# An antibody Fv against a Pseudomonas acyl carrier protein

The starting design was an antibody Fv of 222 residues, set against a largely helical face of an acyl carrier protein from Pseudomonas. All structures and binding outcomes here were predicted by a model, and none was measured.

Target sequence: MRSRLYIAFQLQWILASFLEQSLHRIQPNVTLDELGADSFDVVELQAIVEETFSISIPRQIRTYTTFADLVELVCSLLPPR

Starting design: VH: QVQLQQSGADLVRPGASVKLSCTASGFKSIISFMHWVKQRPEQGLEWIGRILLYIGKAKYAPKFQDKATLTADTSSNTAYLQLSSLTSEDTAVYYCGRYSRGSSWGQGTTLTVSS VL: DIVMTQSQKLMSTSVGDRVSITCKASQIIYNRLAWYQQKPGQSPKPLIYLASTRYTGVPDRFTGSGSGTDFTLTINNVQSDDLADYFCLQIYSVPQTFGAGTKLELK

The two are predicted to dock like this:
């Protein structure tokens, strides 16, 4: 049911909304800190992603995590498509 | 930055229910958690639970699983804490709080449960 | 549930001193620890998150240290304005849990 493309769009919307950025800024290689996230923001963002997708992320995401990394991480923690 | 305004003090009878509110201003994204905390006089802080405002999904401490219900109204950026089957143990100050994006806590709502 | 133990309930100090407040978790929580300050009649004020990172506006005389299970909040050059209750909070797992608090007072 949840495709990689759908997950990517949902994550893009979450990042843009939480970090108050335009959707076009959310490109594959952009890092969370380039989007204005500090280390405090990434703690809350991780919990938001976990609750949104009903997943448990095993390691703290970092300010240098890219959008593509986050998409891949979430996809890896969900049931097979 | 983010300002959290809580509903006013309330005096209620045992066995009743009450609904406390917490309205956020200054931070407009609904992509955030609202946490609720209980503090009784001369006692520490107890985490009740949190709600992710935009999906209305809540998690609770086991102690509050059958006592508290967290809800949200995204159109007004308001979170609610409903407490049921009130007893004297529910007499406390209740805080709402946010951790990031202008971390702040509300001023607290004093609830008194008295027969 | 993760129990957070603040073994020091009350600490007496003098202006200008260095004070260390401890907090111990009942299991490994890595760095998922926050410190809060609360003055009488006020809501909790955030000081430290992720064990050692100060919130914006918190003076640098407040430092947090530790990881795993043992954490310390250190206040250098204590000021009269620092007299308050101090709580640790673990944010590693649900339910999040607070320590019982440490009250700091002047001698």
């Amino acid at each position: 049911m949840r495709s990689r493309l759908y997950i990517a769009f949902q994550l893009q919307w979450i990042l843009a909304s939480f970090l108050e950025q335009s959707l076009h800024r959310i490109q594959p290689n952009v890092t969370l800190d380039e989007l204005g996230a500090d280390s405090f923001d990434v703690v809350e963002l991780q919990a938001i992603v976990e609750e949104t997708f009903s997943i448990s992320i095993p390691r703290q995401i970092r300010t240098y995590t890219t959008f593509a990394d986050l998409v891949e991480l979430v996809c890896s923690l969900l049931p097979p498509r | 930055q983010v300002q959290l305004q809580q509903s006013g003090a309330d005096l209620v009878r045992p066995g009743a229910s009450v609904k406390l509110s917490c309205t956020a201003s200054g931070f407009k994204s609904i992509i955030s958690f609202m946490h609720w905390v209980k503090q009784r006089p001369e006692q520490g802080l107890e985490w009740i639970g949190r709600i992710l405002l935009y999906i209305g999904k809540a998690k609770y401490a086991p102690k509050f699983q059958d006592k508290a219900t967290l809800t949200a109204d995204t159109s007004s950026n308001t979170a609610y804490l409903q407490l049921s089957s009130l007893t004297s143990e529910d007499t406390a100050v209740y805080y709402c709080g946010r951790y990031s994006r202008g971390s702040s806590w509300g001023q607290g709502t004093t609830l008194t449960v008295s027969s | 549930d993760i129990v957070m133990t603040q073994s020091q309930k009350l600490m007496s100090t003098s202006v200008g001193d260095r004070v260390s407040i401890t907090c111990k978790a009942s299991q490994i929580i890595y760095n998922r620890l926050a410190w809060y300050q609360q003055k009488p009649g006020q809501s909790p004020k955030p000081l430290i998150y992720l064990a050692s990172t100060r919130y914006t506006g918190v003076p640098d005389r407040f430092t947090g240290s530790g990881s795993g299970t043992d954490f310390t909040l250190t206040i250098n050059n204590v000021q009269s304005d620092d007299l308050a209750d101090y709580f640790c909070l673990q944010i590693y797992s649900v339910p999040q849990t607070f320590g019982a608090g440490t009250k700091l007072e002047l001698k």

Heavy- and light-chain residues carry the prefixes H: and L:, and target residues carry none. Numbering is sequential along each chain, not by an antibody scheme.

CDR-H1 lay across Trp13, Ser17, Phe18 and Ile48, while CDR-H2 brought H:Arg50 and H:Lys59 up to Glu51. CDR-H3 reached Phe40, Asp41 and Glu44, and the light chain met Ser39, Phe40 and Gln60. Each candidate was built from, and compared with, the parent sequence, meaning the best design up to that point.

## H:Y54R + H:S100V

H:Tyr54 rested against Trp13 and hydrogen-bonded to Thr52, while H:Ser100 touched Phe40 and hydrogen-bonded to Glu44. The candidate ranked lower. Arginine kept the Trp13 contact and valine added Phe18, but both hydrogen bonds disappeared and H:Tyr99 left Phe40. The extra nonpolar contact apparently could not cover those losses.

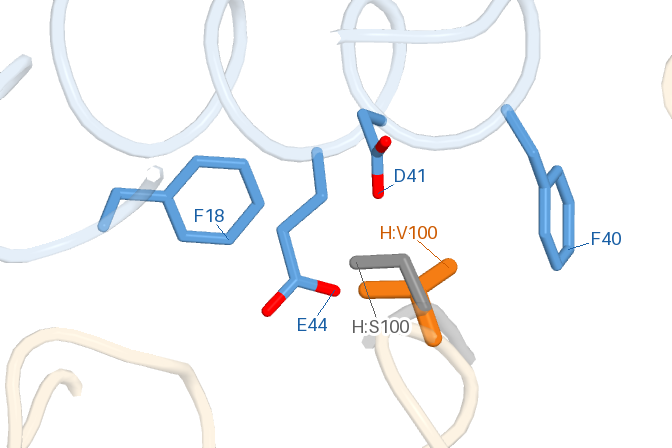
H:S100V near Phe18, Phe40, Asp41 and Glu44, with the old side chain gray, the new one orange and target residues blue. Only one of the repeated predictions is pictured each time, with dashes for its possible hydrogen bonds; a bond that most other predictions lack is treated as absent in the text.

## H:S32Y + H:Y54L

H:Ser32 only grazed Glu44 and Ile48, and H:Tyr54 bridged Trp13 and Thr52. The modelled interaction got stronger, making this the parent sequence. Leucine retained only Trp13, and the new tyrosine hardly reached Ile48, so direct contacts explained little. The benefit may have been indirect: H:Ile31 traded Phe18 for Ile14, the H:Ile30 backbone bonded to Ser17, and H:Arg101 bonded to the Leu19 backbone.

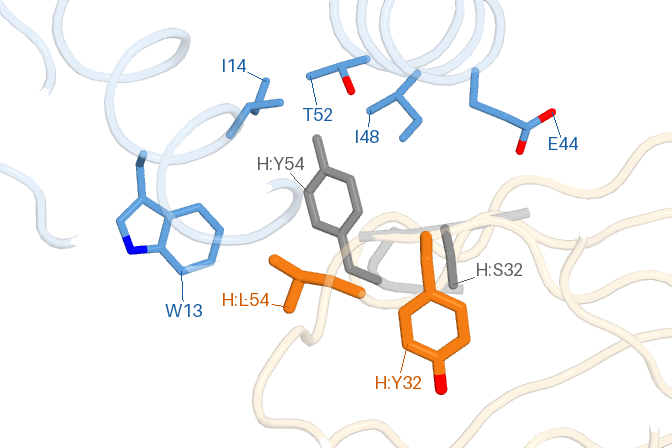
H:Y54L and H:S32Y with Trp13, Ile14, Glu44, Ile48 and Thr52.

## H:Y32F + H:S100F

H:Tyr32 brushed Ile48, and H:Ser100 sat against Phe40 and Glu44. With phenylalanine at both sites, the design ranked lower. H:Phe32 stayed marginal, H:Phe100 lay against Val43 and Glu44, and H:Tyr99 lost Phe40. The newly acquired bonds to Ser17 and Leu19 also went, perhaps because a bulky ring disturbed the seating of the loops.

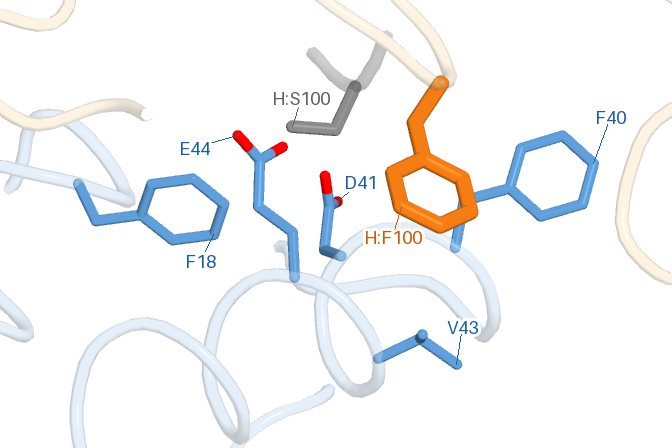
H:S100F beside Phe18, Phe40, Val43 and Glu44.

## H:R101L + L:Y49I

H:Arg101 lay along Phe18 and Leu19, bonded to the Leu19 and Gly36 backbones, and formed a salt bridge with Asp41. Framework residue L:Tyr49 touched Phe40 and hydrogen-bonded to Asp38. The modelled interaction weakened. Leucine contacted only Asp41, keeping a backbone hydrogen bond, and isoleucine only Phe40. Removing polar side chains from this acidic patch was the likely cost.

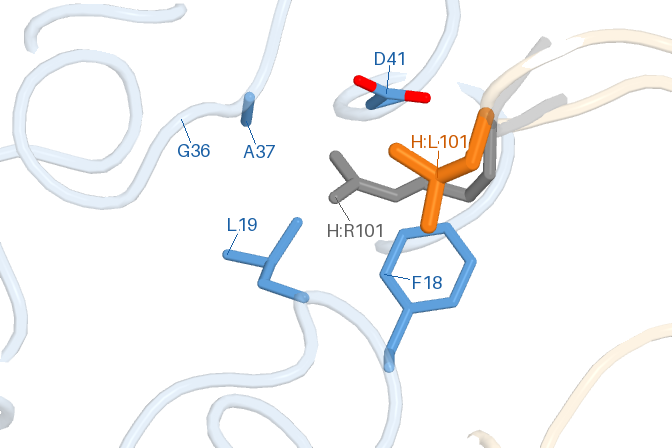
H:R101L among Phe18, Leu19, Gly36 and Asp41.

## H:I31S + L:Y49R

H:Ile31 nestled among Trp13, Ile14, Ser17 and Ile48, while L:Tyr49 served Asp38 and Phe40. This pair ranked below the parent sequence, although serine bonded to Ser17 and touched Phe18, and arginine made a salt bridge with Asp38 while retaining Phe40. Contact with Trp13, Ile14 and Ile48 was lost at H:31, as were the bonds from H:Lys57 to Glu51 and Ser54. New polar contacts seemed a poor exchange for hydrophobic burial.

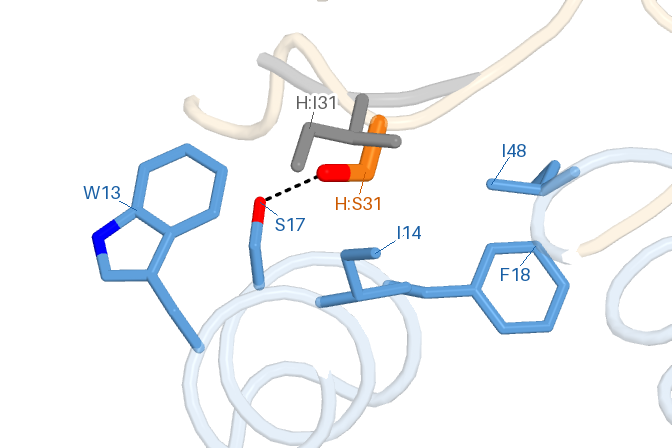
H:I31S with Trp13, Ile14, Ser17, Phe18 and Ile48.

## H:Y32Q + H:S100G

H:Tyr32 had just its light touch on Ile48, whereas H:Ser100 met Phe40 and Glu44. The modelled interaction became much weaker. Glutamine was equally peripheral, glycine scarcely reached Phe40, and H:Arg101 lost Phe18 and its bond to Leu19. Glycine's flexibility may have loosened CDR-H3.

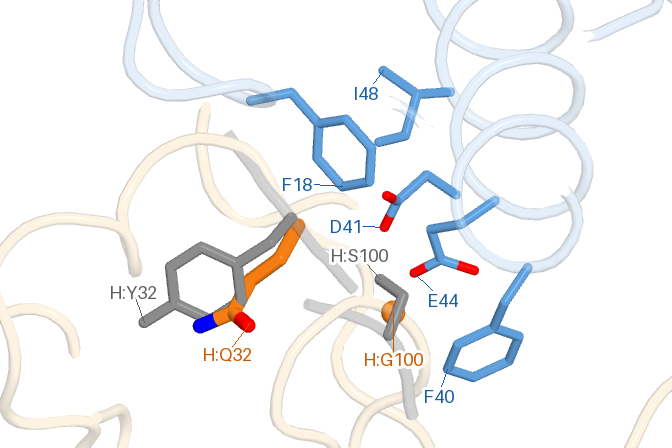
H:S100G and H:Y32Q near Phe18, Phe40, Glu44 and Ile48.

## H:S100E + H:R101K

These CDR-H3 neighbours covered Phe40 and Glu44 through the serine, and Phe18, Leu19, Gly36 and Asp41 through the arginine. The candidate ranked far lower. Lysine paired with both Asp38 and Asp41 but reproduced neither the backbone bonds nor the hydrophobic contacts, and glutamate only skimmed Phe40. Positive charge alone may not substitute for a guanidinium group, and an added carboxylate probably suited this acidic surface badly.

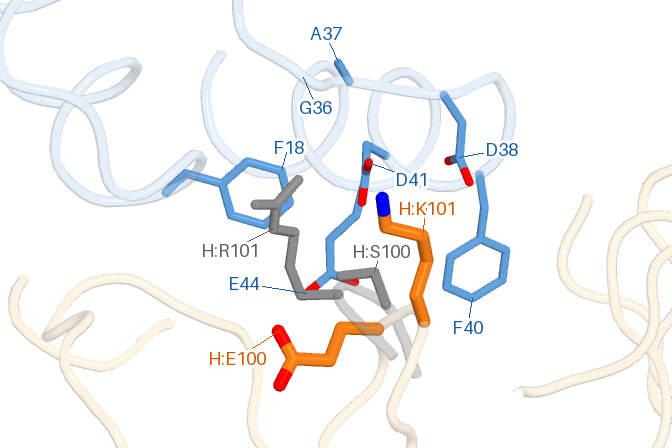
H:R101K and H:S100E with Phe18, Gly36, Asp38, Phe40, Asp41 and Glu44.

## H:S29W + H:I31Y

H:Ser29 hydrogen-bonded to the Ser17 backbone, and H:Ile31 spanned Trp13, Ile14, Ser17 and Ile48. The two aromatic replacements greatly weakened the modelled interaction. Tryptophan found no lasting contact, tyrosine lost Ile48, and the H:Ile30 bond to Ser17 vanished. This stretch of CDR-H1 may have lain too close to the helix to accommodate large rings.

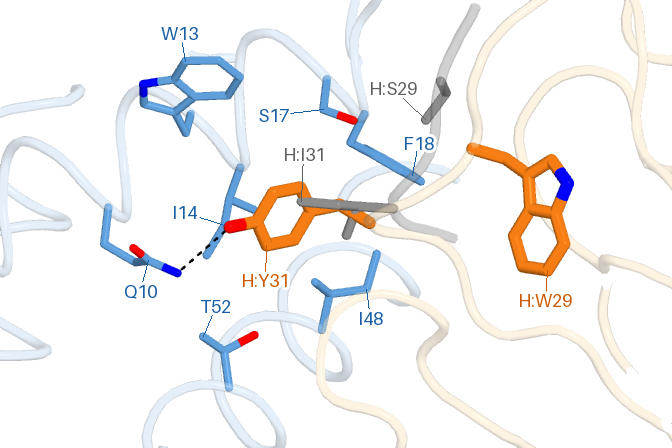
H:I31Y and H:S29W near Trp13, Ile14, Ser17, Phe18 and Ile48.

## H:F27N + H:F33L

H:Phe27 was at the rim, just reaching Glu20, while H:Phe33 covered Glu44, Ala47, Ile48 and Glu51. The design fell in rank. Asparagine remained marginal. Leucine kept Ile48 and Glu44, bonding to the latter through its backbone, but lost Ala47 and Glu51, and L:Tyr49 released Asp38. Leucine probably covered too little of the helix.

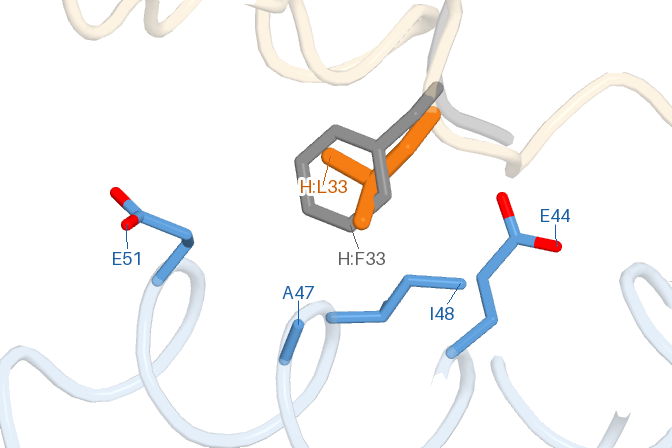
H:F33L against Glu44, Ala47, Ile48 and Glu51.

## H:F33L + L:Y49R

H:Phe33 lay along the helix from Glu44 to Glu51, and L:Tyr49 contacted Asp38 and Phe40. The modelled interaction was weaker. Leucine again missed Ala47 and Glu51, while arginine kept Phe40 and made its salt bridge with Asp38. With no other contacts changing, the smaller footprint at H:33 was the plausible cause, though the arginine could have contributed.

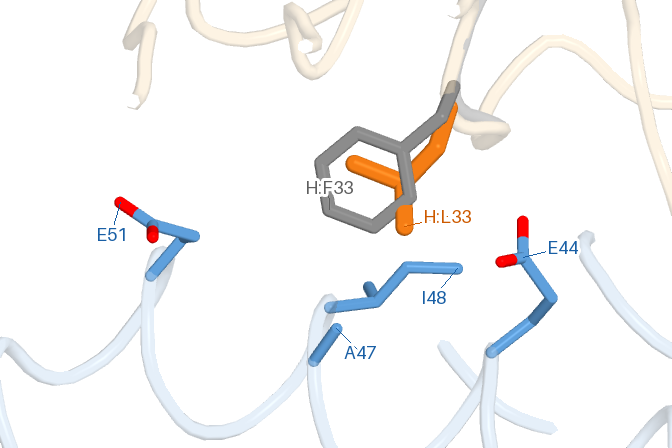
H:F33L with Glu44, Ala47, Ile48 and Glu51.

## H:F33K + H:R101W

H:Phe33 sat over Ala47 and Ile48, and H:Arg101 held Asp41 and the nearby backbone. This candidate ranked far below the parent sequence. The model could not place it reliably, so no new contacts could be read. Putting a charge over nonpolar residues while removing one beside an aspartate was presumably too disruptive.

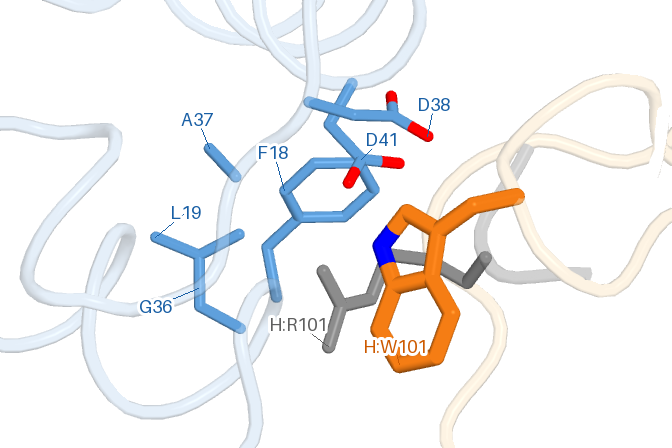
H:R101W, with the variant laid onto the earlier design's pose, near Phe18, Leu19, Gly36, Asp38 and Asp41.

## H:I55V + H:S100G

H:Ile55 made glancing contact with Thr52, and H:Ser100 adjoined Phe40 and Glu44. The result was a weaker modelled interaction. Valine behaved much like isoleucine, but glycine lost Glu44 and most of its Phe40 contact. H:Arg101 gave up Phe18 and its Leu19 bond, as in the earlier glycine candidate, suggesting that the serine helped position its neighbour.

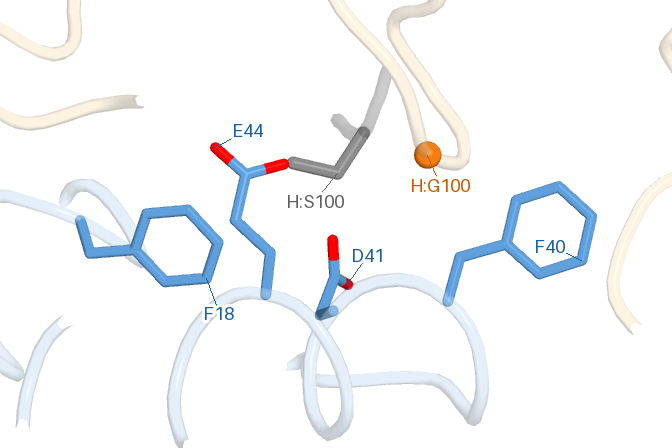
H:S100G near Phe18, Phe40, Asp41 and Glu44.

## H:F33I + L:I91V

H:Phe33 covered the helix around Ile48, and L:Ile91 of CDR-L3 leaned on Phe40. The ranking dropped sharply, and the predicted binding arrangement was too uncertain to interpret. Both replacements shrank hydrophobic contact residues, which may have left too little to seat the Fv.

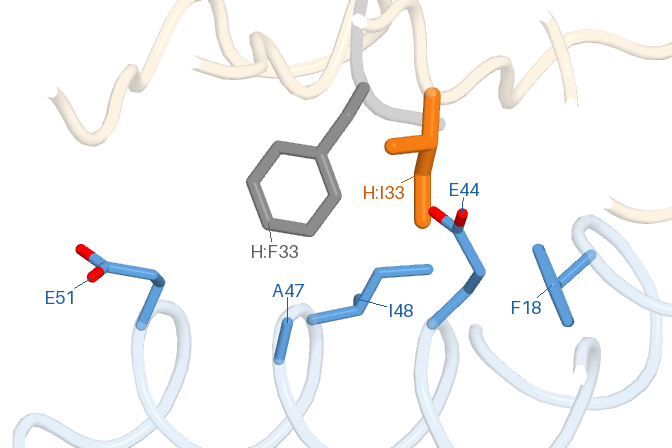
H:F33I with Phe18, Glu44, Ala47, Ile48 and Glu51.

## H:F33W + H:I55N

H:Phe33 touched Glu44, Ala47, Ile48 and Glu51, whereas H:Ile55 hardly met Thr52. The modelled interaction was far weaker. Tryptophan retained only Ile48 and Glu51, asparagine had no stable partner, and Glu51 lost both its salt bridge with H:Arg50 and its backbone bond with H:Lys57. The larger ring may have crowded that charged cluster.

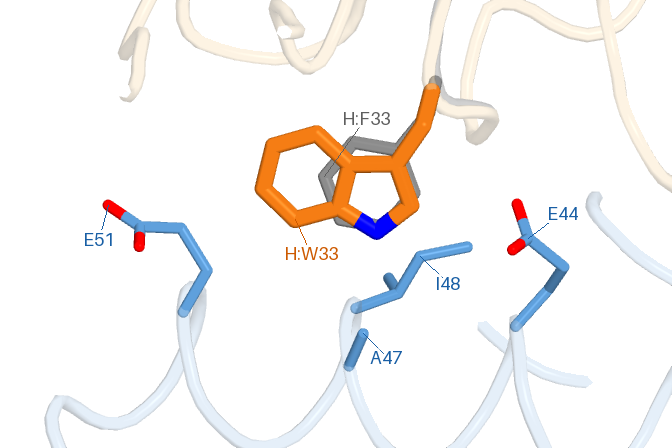
H:F33W beside Glu44, Ala47, Ile48 and Glu51.

## H:F33L + L:R32Y

H:Phe33 held its usual stretch of helix, while L:Arg32 touched Val43 and hydrogen-bonded to Gln60. The candidate ranked lower. Tyrosine lay against Ser39 and Val43 without the Gln60 bond, leucine once more reached only Glu44 and Ile48, and H:Arg50 lost its salt bridge. A new bond from H:His35 to Glu44 apparently did not offset the poorer hold on Glu51.

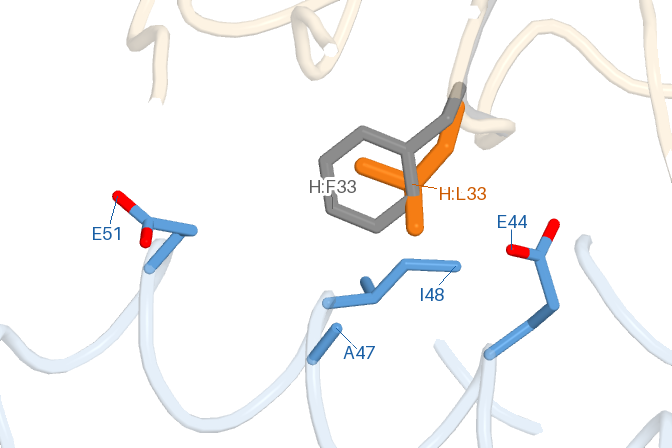
H:F33L near Glu44, Ala47, Ile48 and Glu51.

## H:F27L + H:L54Y

H:Phe27 skimmed Glu20, and H:Leu54 rested on Trp13. This pair ranked higher and was carried forward. The restored tyrosine kept Trp13 and recovered its hydrogen bond to Thr52, H:Leu27 stayed peripheral, and H:Ser29 gained a bond to Ser17. Tyrosine's ability to serve both a ring and a hydroxyl was the likeliest benefit. If so, the earlier gain owed more to H:S32Y than to H:Y54L, although neither was tested alone.

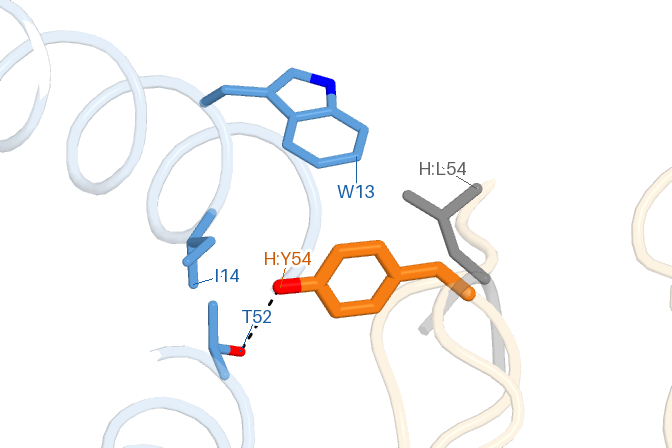
H:L54Y with Trp13, Ile14 and Thr52.

## H:Y99M + H:S100E + L:R32L

In the new parent sequence, H:Tyr99 contacted Phe40, H:Ser100 contacted Glu44, and L:Arg32 reached Val43 and Gln60. The modelled interaction grew weaker. Methionine only brushed Phe40, leucine kept Val43 but not Gln60, and H:Ser29 lost its bonds to Ser17. The glutamate sat close to Glu44, where repulsion between like charges probably added to the cost.

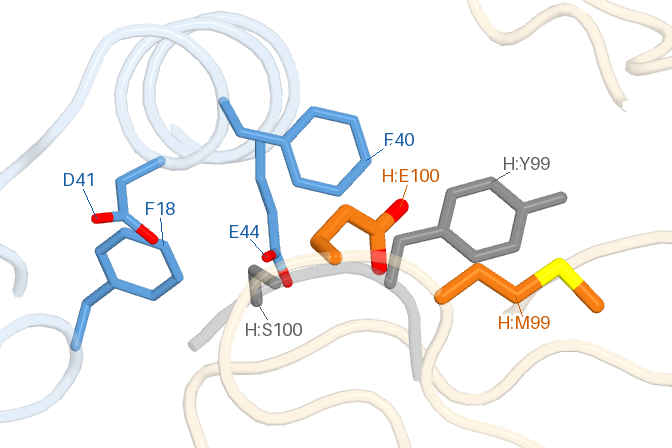
H:S100E and H:Y99M near Phe18, Phe40, Asp41 and Glu44.

## H:I31V + H:K59R + H:Y99I

H:Ile31 touched Trp13, Ile14, Ser17 and Ile48, H:Lys59 formed a salt bridge with Glu51, and H:Tyr99 lay against Phe40. The candidate ranked higher and became the parent sequence. Valine exchanged Ile14 for Phe18, arginine preserved the salt bridge, and H:Lys57 gained its own salt bridge with Glu51 and a bond to Ser54. H:Ile99 made only faint contacts, and H:Phe33 and H:Ser100 drew away from Glu44. A firmer hold on Glu51 may explain the gain, but no single replacement could be credited.

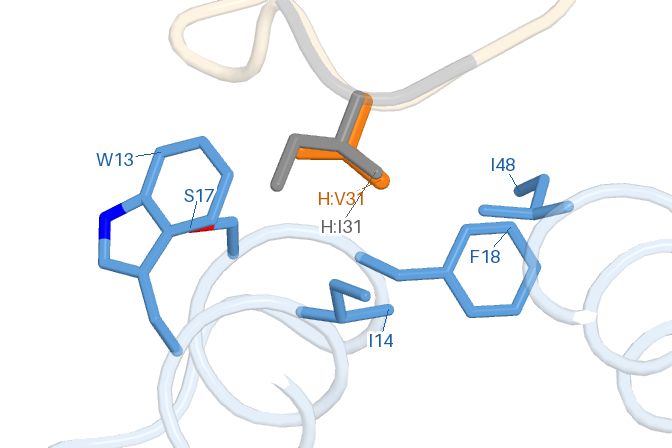
H:I31V among Trp13, Ile14, Ser17, Phe18 and Ile48.

## The resulting design

That candidate was the best overall, ranking far higher than the start, with a confidently predicted interface. It carried H:F27L + H:I31V + H:S32Y + H:K59R + H:Y99I, with H:54 back at its original tyrosine.

Final design: VH: QVQLQQSGADLVRPGASVKLSCTASGLKSIVYFMHWVKQRPEQGLEWIGRILLYIGKARYAPKFQDKATLTADTSSNTAYLQLSSLTSEDTAVYYCGRISRGSSWGQGTTLTVSS VL: DIVMTQSQKLMSTSVGDRVSITCKASQIIYNRLAWYQQKPGQSPKPLIYLASTRYTGVPDRFTGSGSGTDFTLTINNVQSDDLADYFCLQIYSVPQTFGAGTKLELK

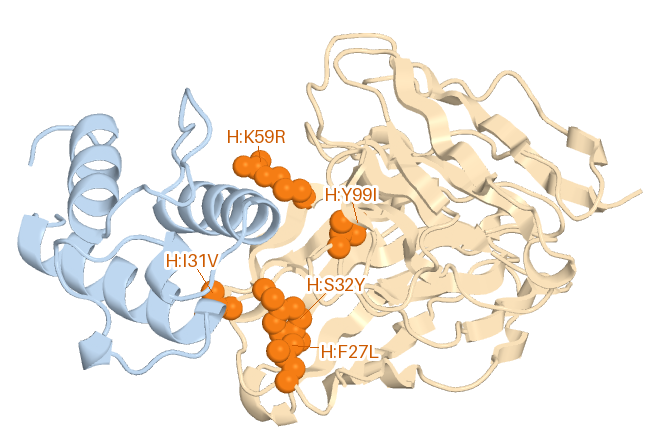
The whole final complex, with the target pale blue, the binder pale orange and side chains that differ from the start as orange spheres.

## What this target wants from a binder

The predictions favored a close hydrophobic fit against the helices. That meant valine or isoleucine at H:31 by Trp13 and Ile48, phenylalanine at H:33 over Ala47 and Ile48, and H:Leu52 alongside. Tyrosine suited H:54, between Trp13 and Thr52, and H:Ser29 supplied a bond to the Ser17 backbone. Tyrosine at H:32 was also favored, though its contacts did not show why.

Around this core, the predictions favored positive side chains facing the acids: H:Arg50, H:Lys57 and H:Arg59 at Glu51, and H:Arg101 at Asp38 and Asp41. The light chain enclosed Phe40 with L:Tyr49, L:Leu50 and L:Ile91, and added hydrogen bonds from L:Tyr49 to Asp38 and from L:Arg32 to Gln60.

Every candidate that replaced H:Phe33, H:Ser100 or H:Arg101 ranked lower, always with other replacements present. The predictions therefore argued for keeping those residues, and for avoiding bulky rings at H:29 and H:31, negative charge near Glu44, and new polar contacts bought at the expense of hydrophobic fit.